# Substitutions in a minibinder against a ribosomal subunit interface protein

The starting design is an 84-residue helical minibinder that lays its third and fourth helices against the strands of a ribosomal subunit interface protein from Chitinophagales.

Target: MDIIIQSLGFKASDHLEGYIREKLGKLNPSEHVIRANVMLFQGPNRSTPNDYCEIRLEVPGNDHFVKEQSTQFEQSVDSAVNKLQQMLRKQKEKQVDHFQGRHN

Starting design: MREEFRRALERFRRALERYKYEDEAEARAARKAYELLVRIYERGDLRGLEDVMEWLREFLWRVTREGDRELQEIIKEFFDLLRQ

On helix 3, binder R57, L60, W61 and T64 cover target I4, Q6, L8, M39, F41 and R56. Binder E58 and R65 form salt bridges with target R56 and D63, while binder E50 rests on target P44. Helix 4 adds K76 and F79, against target Q6 and L8. All structures and binding effects here come from prediction, not laboratory measurement.

Each mutant is built on and compared with the working design, the best so far. Substitutions are always in the binder.

## T64K and K76Q

T64 packs against target I4 and hydrogen-bonds to target Q6, which K76 also touches. The pair is predicted to destabilize the complex severely. No reliable binding mode emerges, and either substitution could be responsible.

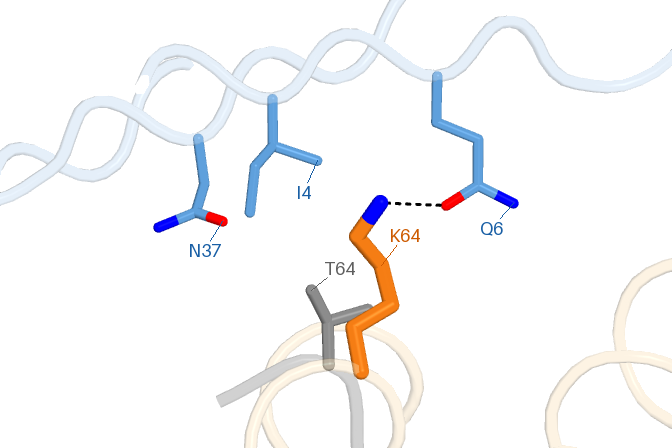
T64K beside target I4, Q6 and N37, with the old side chain gray, the new one orange and target residues blue. Dashes in these pictures mark polar contacts in a single prediction; only those that persist from model to model count as bonds in the text.

## R57L

R57 lies across target L8 and F41, near the like-charged target K67. Leucine is computed to be unfavorable. It touches target F41 and E54 but misses L8, and binder T64 loses its hydrogen bond. Arginine's reach may outweigh the nearby repulsion.

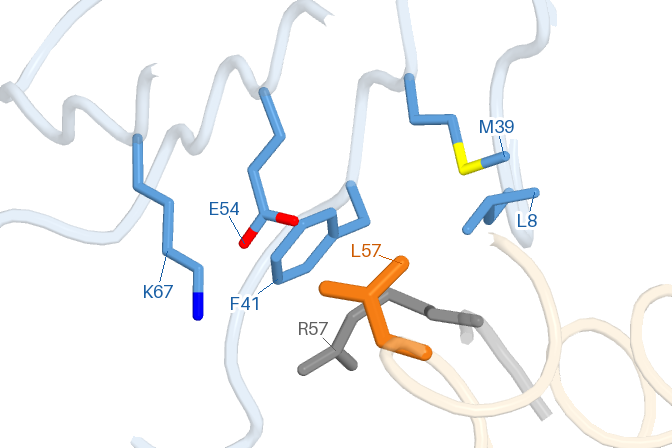
R57L with target L8, M39, F41, E54 and K67.

## L60M and Q84D

L60 sits on target Q6, L8 and M39; Q84 has no steady partner. This mutant is predicted to destabilize the complex. Methionine keeps only M39, suggesting a poorer fit, though Q84D may contribute.

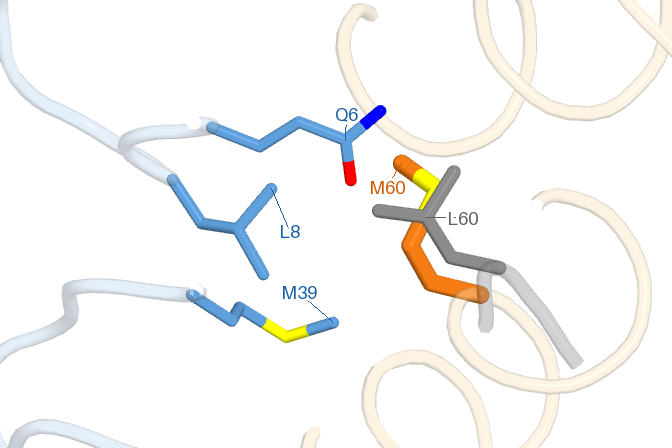
L60M with target Q6, L8 and M39.

## L60F

A ring replaces the leucine on target Q6, L8 and M39. The result is computed to be unfavorable. All three contacts survive, but binder R57 leaves target L8 and binder E58 loses its salt bridge, so the bulk probably displaces its neighbors.

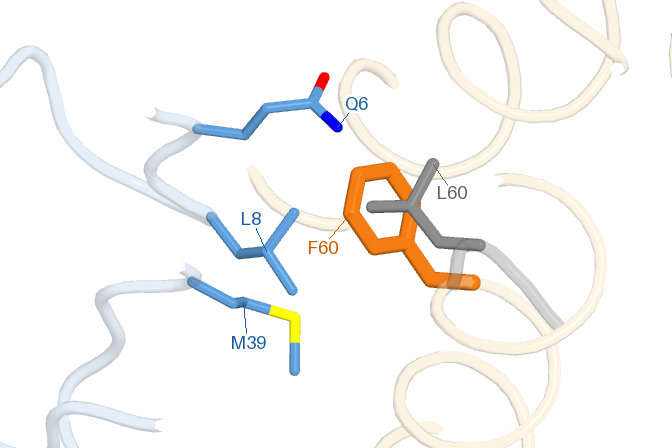
L60F with target Q6, L8 and M39.

## W61F

W61 packs only against target R56. Phenylalanine is predicted to stabilize the complex greatly. It touches target N37 and M39 as well as R56, and binder R57 gains target E54. The smaller ring seems to settle better onto the strands. This becomes the working design.

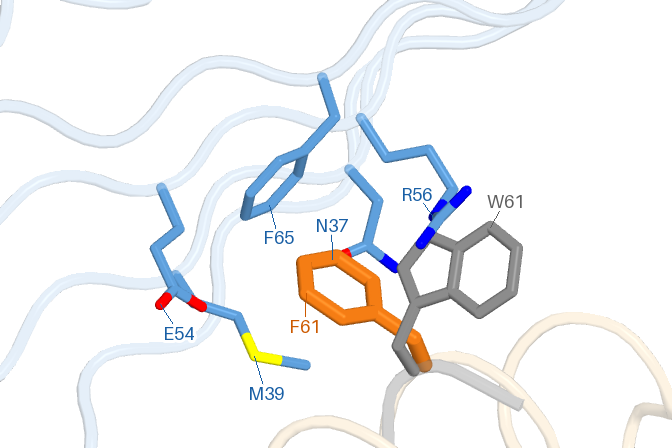
W61F with target N37, M39, E54, R56 and F65.

## L60R and Q72V

L60 covers target Q6, L8 and M39, whereas Q72 only grazes Q6. Together the substitutions are computed to be highly unfavorable. The binder finds no convincing placement, plausibly because a charge lands on a largely nonpolar patch.

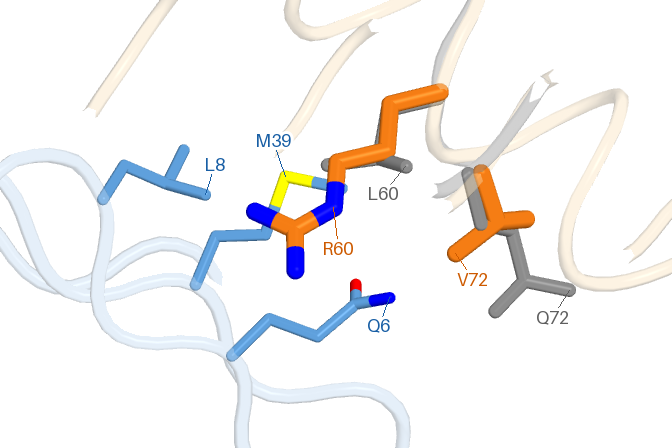
The L60R, Q72V mutant laid onto the earlier pose, with target Q6, L8 and M39.

## E50D and L60R

The same arginine now accompanies a shortening of E50, which rests on target P44. Strong destabilization is predicted, again without a dependable pose. L60R is the shared suspect, although neither mutant isolates it.

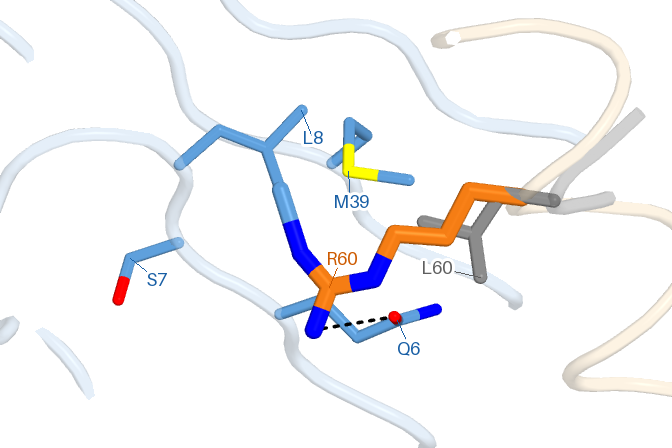
L60R with target Q6, S7, L8 and M39.

## F61M and D80G

F61 contacts target N37, M39 and R56, and D80 brushes target G9 and F10. The combination is computed to be very unfavorable. Methionine retains those partners, but binder R57 loses target M39 and binder L60 loses target L8. Either the missing ring or a glycine loosening helix 4 could explain it.

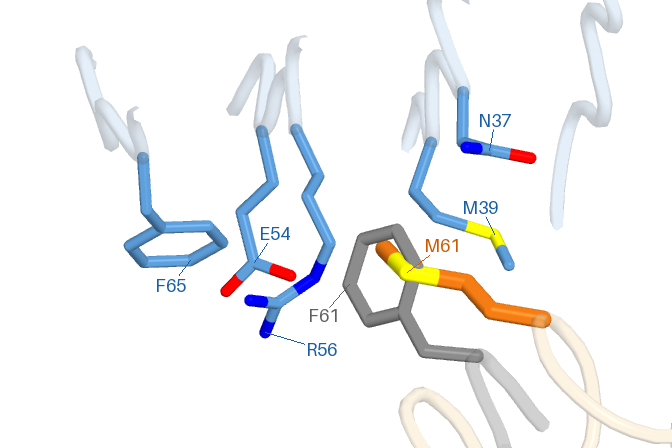
F61M with target N37, M39, E54, R56 and F65.

## E50L and L60V

E50 leans on target P44, and L60 on target Q6, L8 and M39. These substitutions are predicted to destabilize the complex sharply, leaving its arrangement uncertain. Valine may be too short and is a weaker helix former, but E50L cannot be excluded.

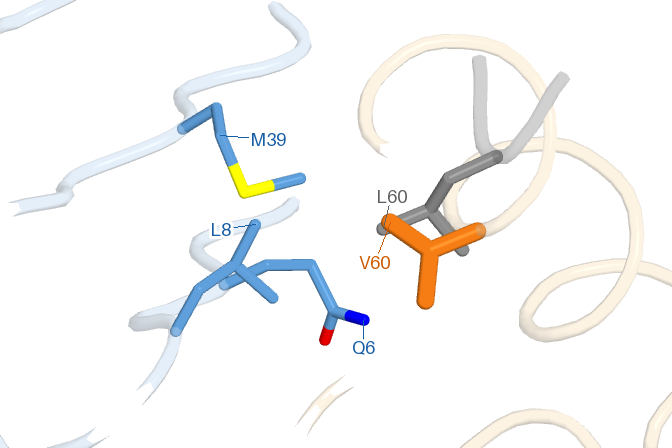
L60V with target Q6, L8 and M39.

## L60M

Here methionine alone replaces the leucine over target Q6, L8 and M39. It is computed to be strongly unfavorable. The L8 contact disappears, and a new hydrogen bond from binder Q72 to target Q6 does not compensate. Leucine's branched tip apparently fills this spot better.

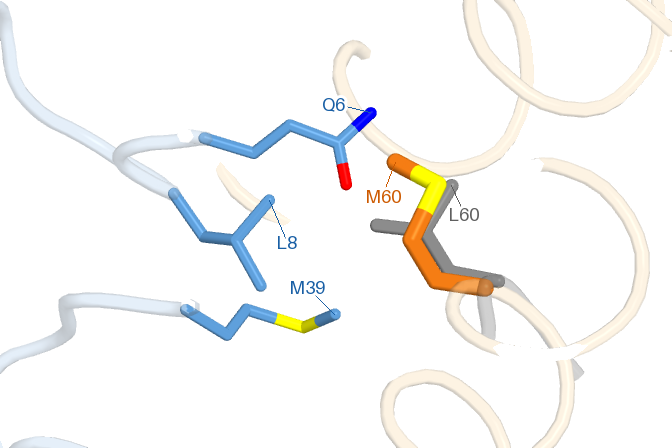
L60M with target Q6, L8 and M39.

## R57I and K76L

In the working design, R57 spans target L8, M39 and F41 and forms a salt bridge with target E54; K76 touches target Q6. The mutant is predicted to destabilize the complex. The binder shifts, putting I57 on target F41, P44 and Y52 and L76 on target L8, while binder L60 leaves target Q6 and M39. Both old residues may help hold the register.

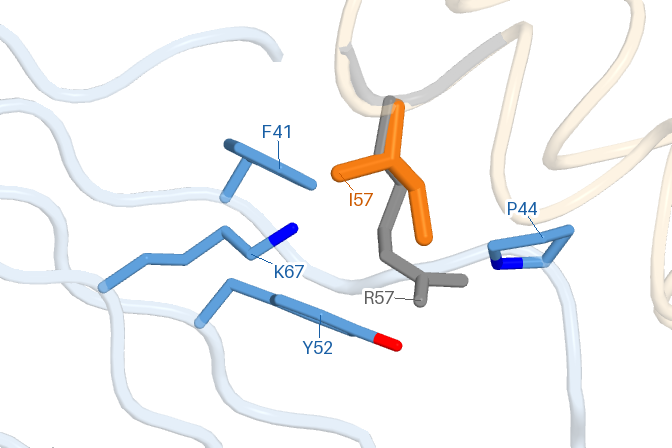
R57I with target F41, P44, Y52 and K67, the old binder laid onto the new pose.

## F61L

Leucine replaces the ring lying on target N37, M39 and R56. A large destabilization is predicted. L61 no longer reaches R56, and binder R65 loses salt bridges to target E58 and D63. A flat aromatic face probably suits that arginine better.

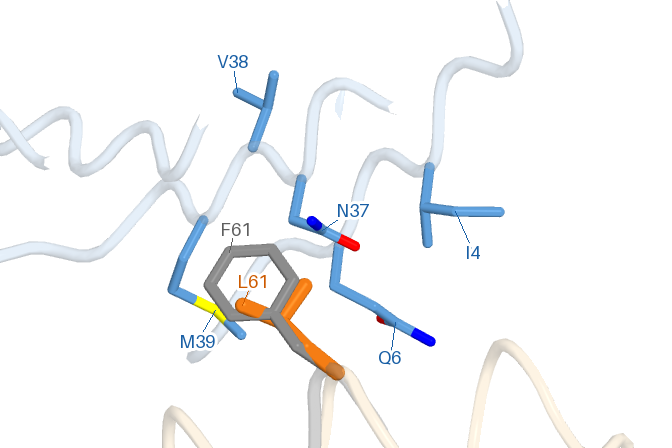
F61L with target I4, Q6, N37, V38 and M39, the old binder laid onto the new pose.

## K20R and V52A

Neither K20, in a loop, nor V52, on helix 3, steadily touches the target. The pair is computed to be favorable. Both positions remain out of contact, but binder L49 now meets target P44. The effect is presumably indirect and cannot be assigned to either substitution. Both enter the working design.

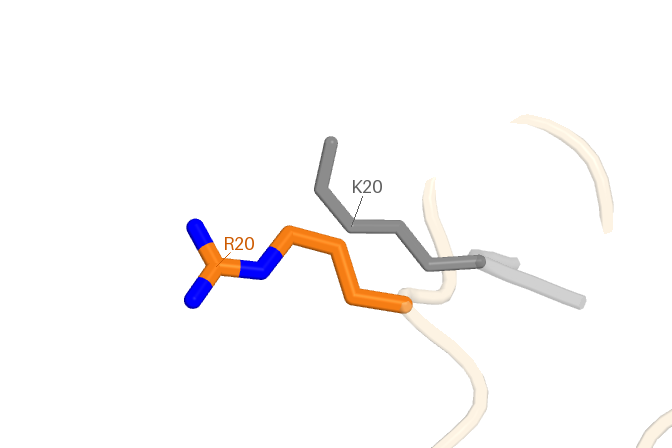
K20R, with no target residue close enough to draw.

## R57Y and F61E

R57 bridges to target E54 and covers L8, M39 and F41, while F61 now rests on target N37 and R56. Replacing both is computed to be deeply unfavorable. No trustworthy pose remains, perhaps because the salt bridge and the ring at 61 vanish together.

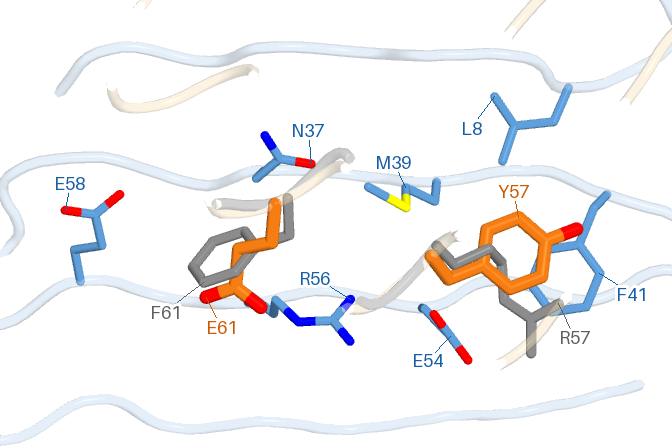
The R57Y, F61E mutant laid onto the earlier pose, with target L8, N37, M39, F41, E54, R56 and E58.

## L49K

L49 packs against target P44. Lysine is predicted to destabilize the complex markedly. The binder has no well-defined position, which suggests that a charge is a poor partner for the nonpolar proline.

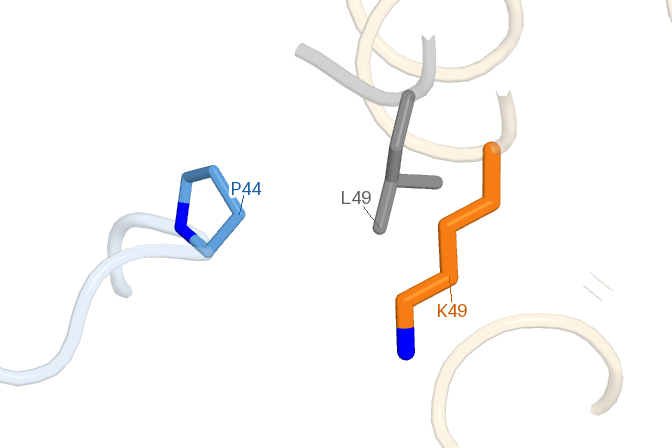
L49K with target P44.

## R47S and R83N

R47 has no steady target contact; R83 touches target G9 and hydrogen-bonds to target Q42. This mutant is predicted to stabilize the complex. N83 keeps G9 and gives up the hydrogen bond, so the contacts do not explain the gain. Both substitutions are carried forward, their separate effects unknown.

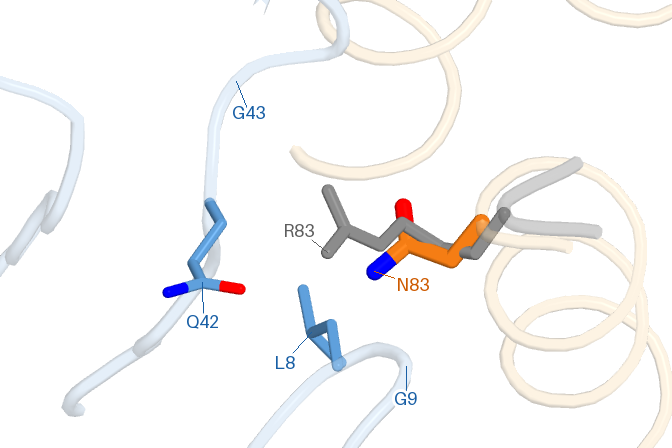
R83N with target L8, G9, Q42 and G43.

## E4F and R57F

E4 has no steady partner, whereas R57 contacts target L8, M39, F41 and E54. The two phenylalanines are computed to be highly unfavorable. The docking becomes unreliable; losing arginine's reach and charge is the likelier cause, though E4F may contribute.

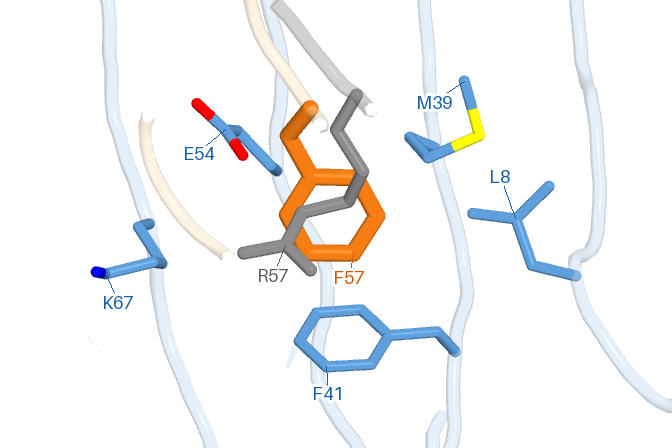
R57F with target L8, M39, F41, E54 and K67.

## E58K and T64V

Binder E58 by now only skims target R56, and T64 meets target I4 and Q6. Predicted destabilization is severe. K58 has no steady contact, and V64 keeps I4 but lacks the hydroxyl that bonded to Q6. Binder L60 also leaves Q6. Either substitution could account for the loss.

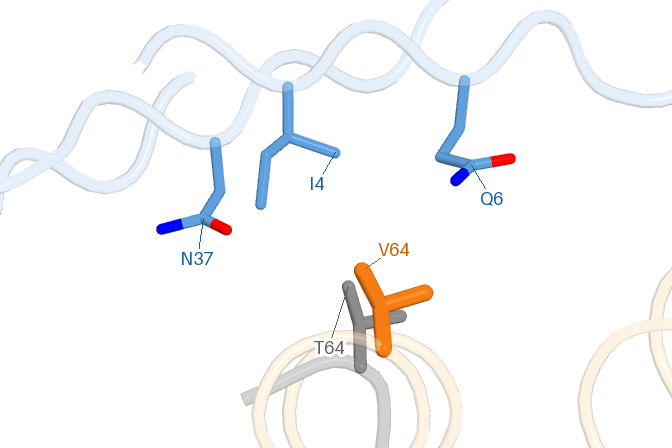
T64V with target I4, Q6 and N37.

## E58K

This mutant isolates the charge reversal at binder E58, which lightly touches target R56. It is computed to be very unfavorable. Lysine makes no steady contact, although binder F61 gains target E54 and binder R65 bridges to target E58. Repulsion from R56 is a plausible cause. Since E58K suffices for a large loss, the cost of T64V remains unknown.

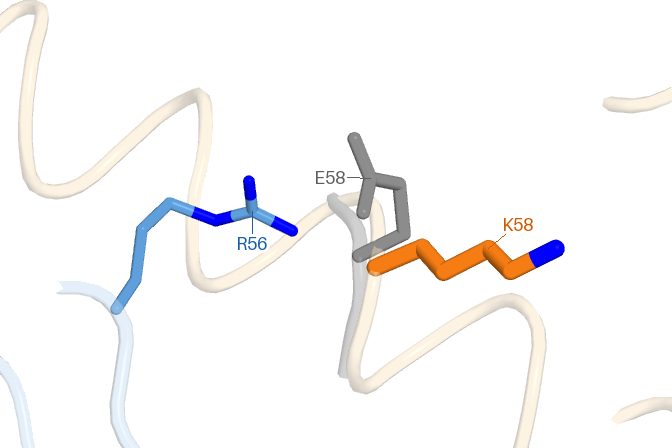
E58K with target R56.

## What the target wants

The best design carries K20R, R47S, V52A, W61F and R83N. It is computed to be far more favorable than the start, with a confidently modelled interface.

Final design: MREEFRRALERFRRALERYRYEDEAEARAARKAYELLVRIYERGDLSGLEDAMEWLREFLFRVTREGDRELQEIIKEFFDLLNQ

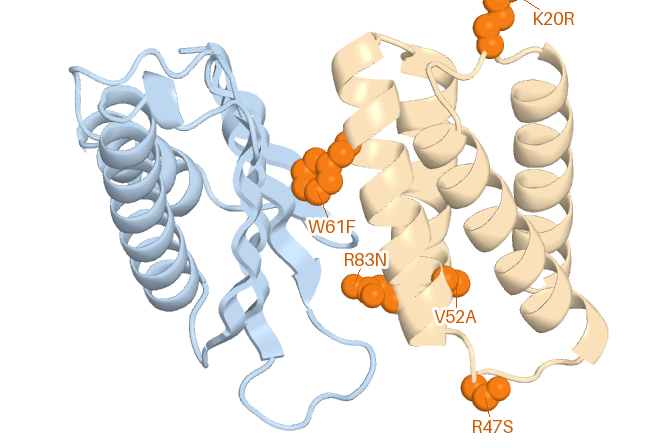
The final complex, target pale blue and binder pale orange, with side chains that differ from the start as orange spheres.

The predictions favor a helix presenting closely fitted side chains to the target's strands. Binder position 61 does best with phenylalanine against target N37 and R56, ahead of tryptophan or leucine. Position 60 favors leucine over target Q6, L8 and M39, and position 57 an arginine that crosses target L8, M39 and F41 and pairs with target E54.

Around this core, the predictions favor leucine at binder 49 against target P44 and glutamate at binder 58 near target R56. Binder T64, hydrogen-bonded to target Q6, is worth keeping, as are binder E50, K76 and F79, though none was changed alone. They argue against lysine at 49 or 58, nonpolar replacements at 57, and any of the alternatives tried for leucine at 60.